# Nanobody replacements against an HTH Crp-type domain

Target sequence: MPTRGDKRLLSYFSECIKRTGSYEFDIPYNRQQLADYLNVERSALSNELSLMQRDGLIRYEKNHFAVTEQLG

Starting nanobody: QVQLVESGGSLVQPGGSLRLSCAASGRTYITGVSGWFRQAPGKEREFVAAISWDDGSTNYADSAKGRFTLSRDNTKNTVYLQMNSLKPDDTAVYYCAALFLDLLVTKASRYHYWGQGTQVTVSS

Here is the predicted structure of the unmutated complex.
Amino acid sequence: MPTRGDKRLLSYFSECIKRTGSYEFDIPYNRQQLADYLNVERSALSNELSLMQRDGLIRYEKNHFAVTEQLG
Amino acid sequence: QVQLVESGGSLVQPGGSLRLSCAASGRTYITGVSGWFRQAPGKEREFVAAISWDDGSTNYADSAKGRFTLSRDNTKNTVYLQMNSLKPDDTAVYYCAALFLDLLVTKASRYHYWGQGTQVTVSS
């Protein structure tokens, strides 16, 4: 089970998309603030973001996030 | 990573029924959506149905409404597509797909994980 904040982070992304209507969005938090908001360790959050980007699920820089689209 | 394995495809007579399964393995589903797409020879892959793992809400293509029912079993990480009143036009390879977001999207490009497909043939 991916317990290092995977569920909380994924739910947050879904809420951001629902709220903005866009798969590309900015968040009002830096990494420590986001970790605090989600009640997860910062290192676990950073690791999960890195894994999601490596797997092609997201791209991100600072507070900007994009959920990738599988073209084809 | 998530692996998806479809099963249950076969040859059935018009008017018949068939139940497809899609078992997920690998990293655990926490939130997200699973869906079914199908592709007939010479046609583009089309959306059939999607279900939320969280609350079980569903979205059906018009061609599926009233005939197909999607359900999930969270303890087995499996979704089921019950297909009733099958017609020759339902003949296709059926693909299971998954999206890590809890959004009932119909666009195939938004789904990140795909199975290899299971053949359904409706013919006398």

The target, a bacterial HTH Crp-type domain-containing protein, presented a site made of helical residues such as L10, F13, I17 and M52, strand residues I58 and V67, and loop residues including Y23, L57 and E69. The nanobody met it mainly through CDR3, with CDR1 near target D6 and K7. Numbering is sequential along each chain, not by an antibody scheme.

All structures and changes in binding here were computed, not measured. Each trial made one replacement in the incumbent, the best design up to that point.

## H112N

H112N, in CDR3, was expected to help, and the variant became the incumbent. The histidine had packed against target L57 and hydrogen-bonded to the backbone of T68; asparagine kept only the packing. Nearby, binder L101 traded target F13 for L10, and binder F100 lost M52. These changes did not obviously explain the gain.

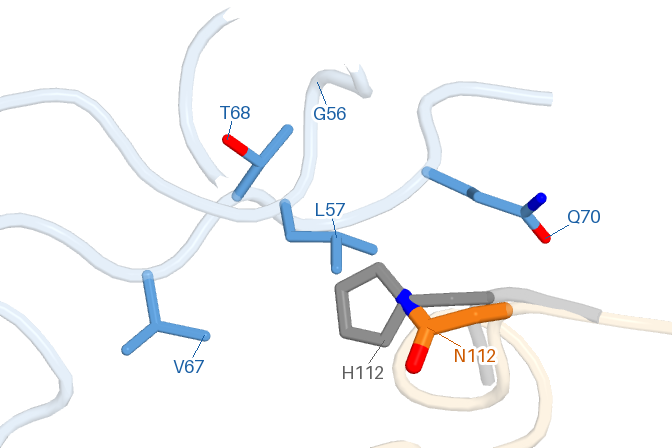
H112N beside target L57, V67 and T68, with the old side chain gray, the new one orange and target residues blue. In every panel, a dashed line is a polar contact in that particular model; the description keeps to bonds found in a majority of the models.

## F100I

Replacing CDR3's F100 with isoleucine was expected to hurt, so the incumbent stayed. The ring had lain against target L10, L57, I58 and V67, whereas isoleucine reached only L10 and L57. A smaller side chain probably left this hydrophobic patch underfilled.

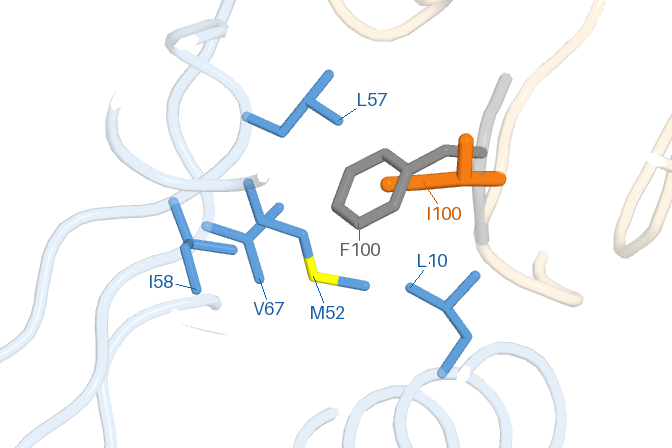
F100I among target L10, M52, L57, I58 and V67.

## L101F

L101F, at the next CDR3 position, was expected to hurt badly and was dropped. Leucine had packed on target L10 and V67, but the phenylalanine variant could not be placed with confidence. The ring may have been too bulky for the space.

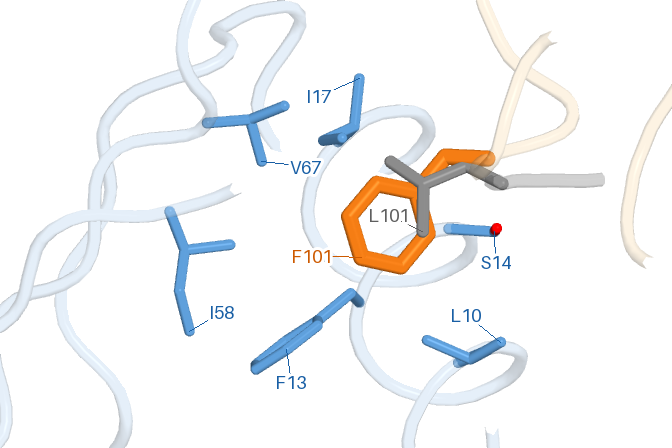
L101F laid onto the earlier design's pose, near target L10, F13, I17 and V67.

## L103W

A large loss was expected from L103W, also in CDR3, and it was not kept. Leucine had rested along the target's helix at S14, I17 and K18, and against Y23. Tryptophan gave no reliable pose, perhaps because its broad ring could not fit where leucine had.

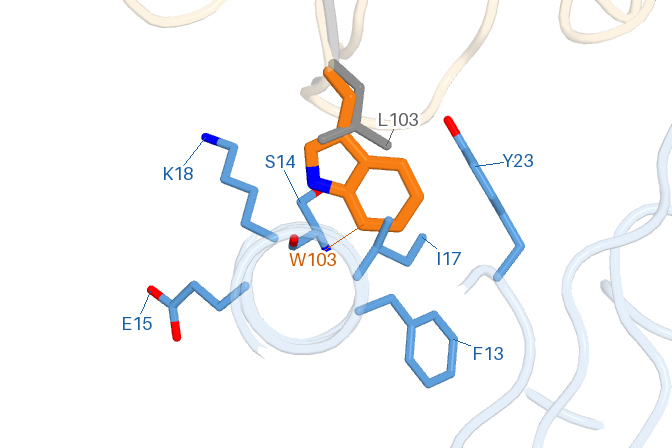
L103W laid onto the earlier design's pose, near target S14, I17, K18 and Y23.

## V105F

The CDR3 replacement V105F was expected to hurt severely and was rejected. Valine had only grazed target Y23, and with phenylalanine the complex became uncertain. So light a contact hardly explained the loss; the ring may have disturbed the loop itself.

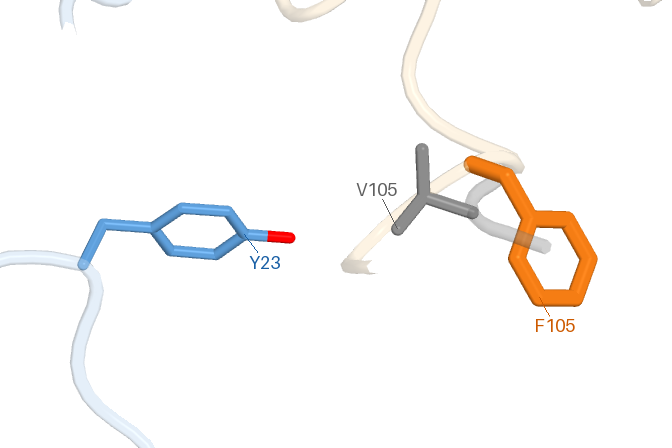
V105F laid onto the earlier design's pose, beside target Y23.

## Y113P

Y113P, at the end of CDR3, was expected to do substantial harm, leaving the incumbent in place. Tyrosine had just brushed target L57, and the proline variant had no dependable pose. Proline restricts the backbone and removes its amide hydrogen, which could have distorted the base of the loop.

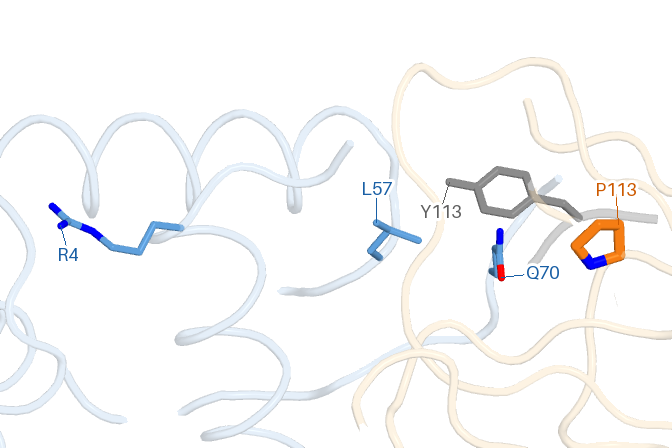
Y113P with target R4, L57 and Q70.

## L101Q

Glutamine in place of CDR3's L101 was expected to hurt greatly and was discarded. Where leucine had met target L10 and V67, no convincing arrangement emerged. An amide probably suited those nonpolar neighbours poorly, and the phenylalanine result suggested that hydrophobicity alone was not enough either.

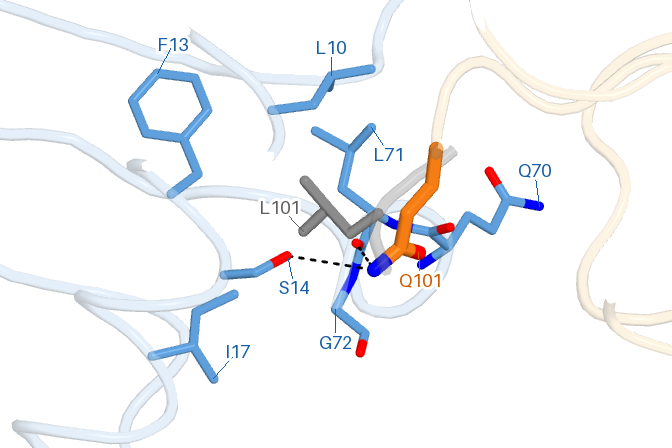
L101Q with target L10, F13, S14 and I17.

## Y29G

Y29G, in CDR1, was expected to make little difference and was not adopted. Tyrosine had held no consistent target contact, and glycine only skimmed target P2. In this design, the ring apparently contributed little.

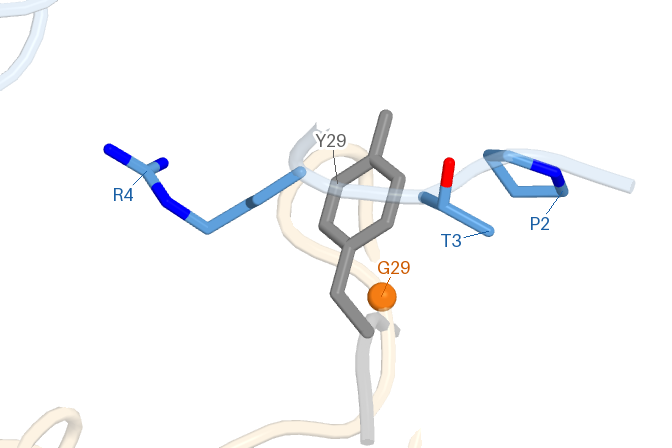
Y29G near target P2, T3 and R4.

## F100L

The incumbent also stayed after F100L, a CDR3 replacement expected to hurt. Leucine kept target L10 but lost the ring's contacts with L57, I58 and V67, and new packing between binder Y29 and target P2 did not make up the difference. Like isoleucine, leucine seemed too small to span the patch.

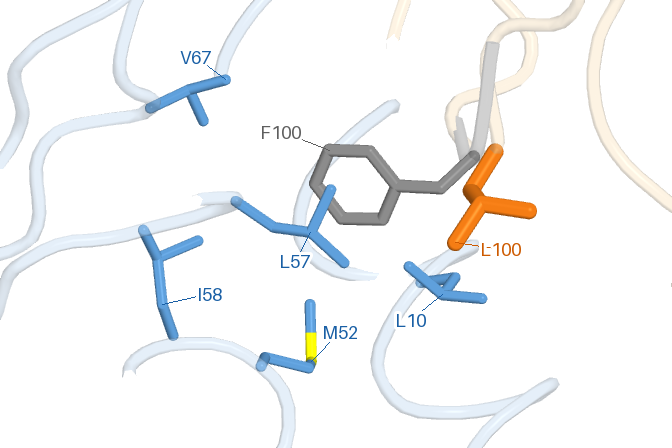
F100L among target L10, M52, L57, I58 and V67.

## R110S

R110S, in CDR3, was expected to hurt a great deal and was set aside. Arginine had packed against target Y23 and E69, hydrogen-bonded to the backbone of V67 and formed a salt bridge with E69. The serine variant had no trustworthy pose, plausibly because serine offered neither the reach nor the positive charge.

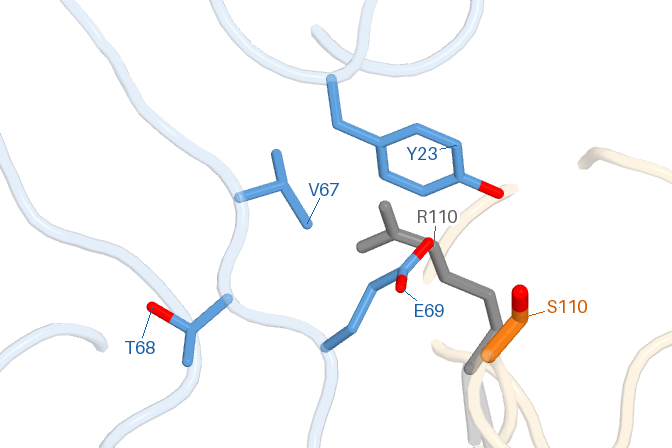
R110S beside target Y23, V67, T68 and E69.

## L103E

Heavy damage was expected from L103E in CDR3, so leucine was retained. It had covered target S14, I17, K18 and Y23, while the glutamate variant could not be positioned reliably. Glutamate might in principle pair with K18, but charge against I17 and Y23 was probably costly. Together with tryptophan, this suggested a need for a medium-sized nonpolar group.

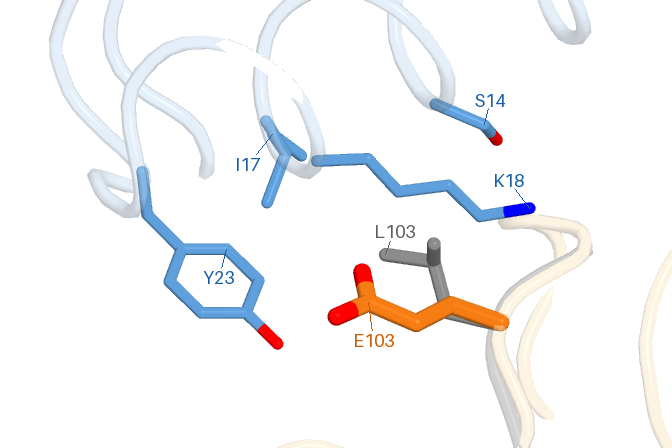
L103E laid onto the earlier design's pose, near target S14, I17, K18 and Y23.

## L101V

Shortening CDR3's L101 to valine was expected to hurt sharply, and the incumbent stood. Valine packed on target I17 instead of L10 and V67; binder F100 regained target M52, while binder L103 lost target S14. With larger, polar and smaller side chains all faring poorly, the position appeared to need leucine's particular shape as well as its hydrophobicity.

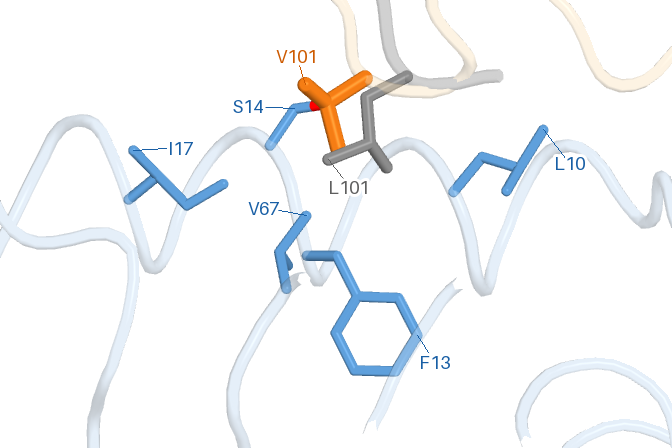
L101V among target L10, F13, I17 and V67.

## G32L

G32L, in CDR1, was expected to help and joined H112N in the new incumbent. Glycine had made no stable target contact, whereas leucine packed against target K7 and L10, probably extending the hydrophobic interface along the helix.

CDR3's contacts shifted too. Binder F100 gained target M52, binder L101 exchanged target L10 and V67 for F13 and I17, and binder L103 lost target Y23.

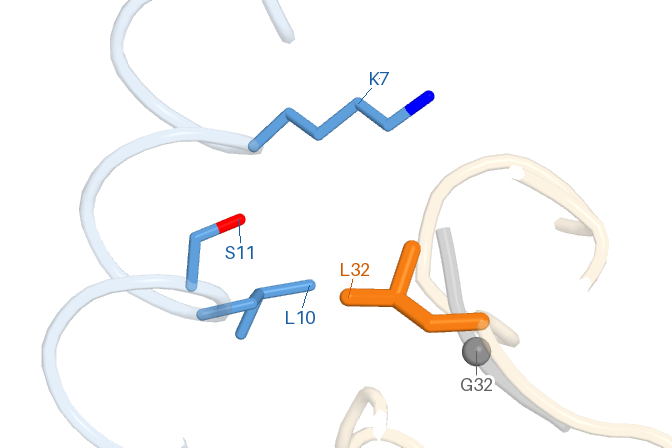
G32L beside target K7, L10 and S11.

## F100L with L32 present

Made in the new incumbent, F100L was again expected to hurt and was not carried forward. Phenylalanine had reached target L10, M52, L57, I58 and V67; leucine held only L10 and L57. Binder L101 traded target F13 for V67, binder L103 regained target Y23, and binder N112 lost target L57. The added CDR1 packing apparently did not relieve the need for the ring.

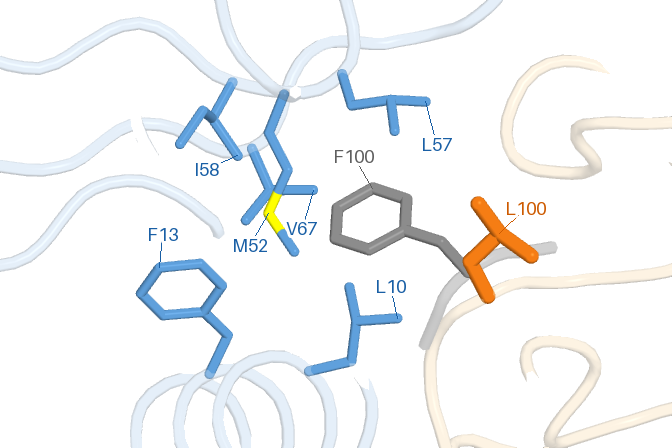
F100L among target L10, F13, M52, L57, I58 and V67.

## V33T

No real change was expected from V33T in CDR1, and valine stayed. Neither side chain engaged the target consistently, which may be why the hydroxyl was tolerated. Elsewhere, binder L32 lost target K7, binder L101 swapped target Y23 for V67, and binder L103 picked up target Y23.

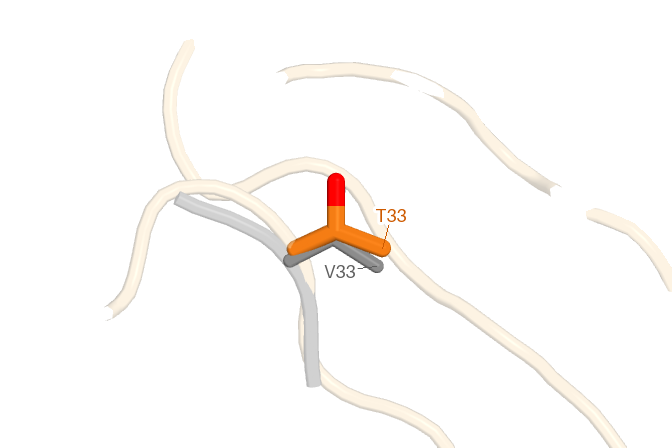
V33T, with no target residue close enough to be drawn.

## Y111L

Y111L, in CDR3, was expected to hurt considerably and was turned down. Tyrosine had only glanced off target Q70, yet the leucine variant had no credible pose. The target contact did not account for this; the ring may have supported the loop from within the nanobody.

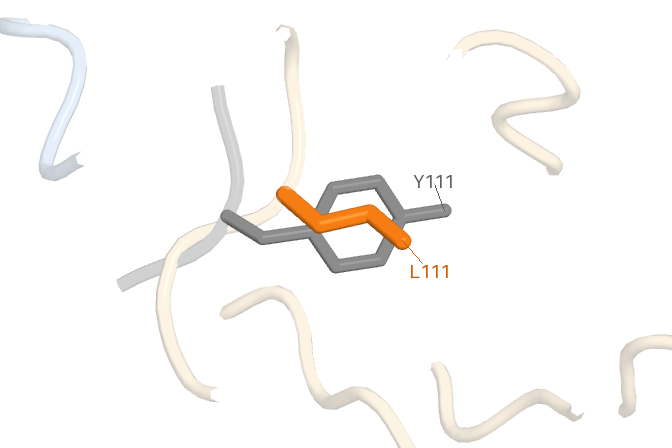
Y111L, with no target residue near enough to be drawn.

## T31I

T31I, in CDR1, was expected to help, and this variant took over as incumbent. Although T31 had touched target K7 in the starting design, neither it nor isoleucine made a lasting contact here, and binder L32 lost K7. The contacts left the gain unexplained, though an effect on CDR1's conformation was possible.

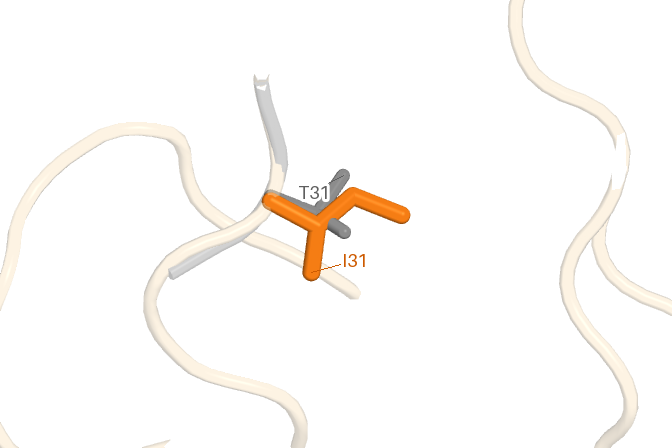
T31I, with no target residue within drawing distance.

## The resulting design

The best design carried T31I/G32L/H112N: QVQLVESGGSLVQPGGSLRLSCAASGRTYIILVSGWFRQAPGKEREFVAAISWDDGSTNYADSAKGRFTLSRDNTKNTVYLQMNSLKPDDTAVYYCAALFLDLLVTKASRYNYWGQGTQVTVSS

It was predicted to bind far better than the start, although its interface was modelled with only moderate confidence. In CDR1, R27 formed a salt bridge with target D55, and I30 packed on target L10 and L57. Binder Y29 now packed on target P2 and D6 and hydrogen-bonded to E48, so its earlier dispensability may not have carried over.

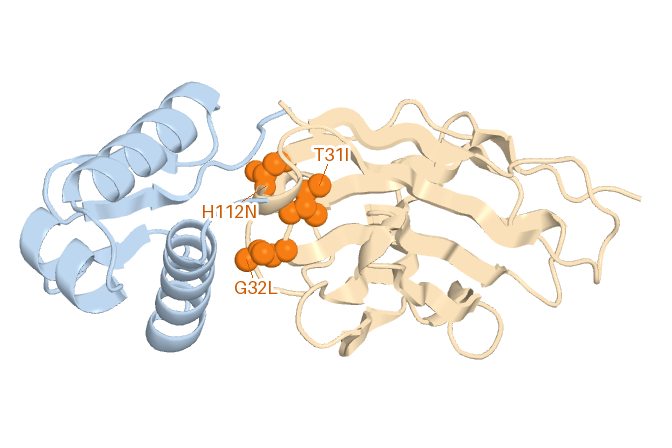
The whole final complex, with the target pale blue, the binder pale orange and the side chains that differ from the start as orange spheres.

## What this target wants

The predictions favored a closely fitted hydrophobic centre in CDR3: phenylalanine at binder position 100 against target M52, L57, I58 and V67, leucine at 101 against F13, I17 and Y23, and leucine at 103 against I17 and K18. Beside it they favored arginine at binder position 110, paired with target E69, which binder K107 and S109 also engaged. Leucine at binder position 32 added packing on target L10, while isoleucine at 31 and asparagine at 112 were preferred for less clear reasons.

They argued against smaller aliphatic groups at binder position 100, a change of size or polarity at 101, bulk or negative charge at 103, and serine at 110. V105F, Y111L and Y113P were also strongly disfavored, so a CDR3 residue that scarcely meets the target should not be assumed free to change.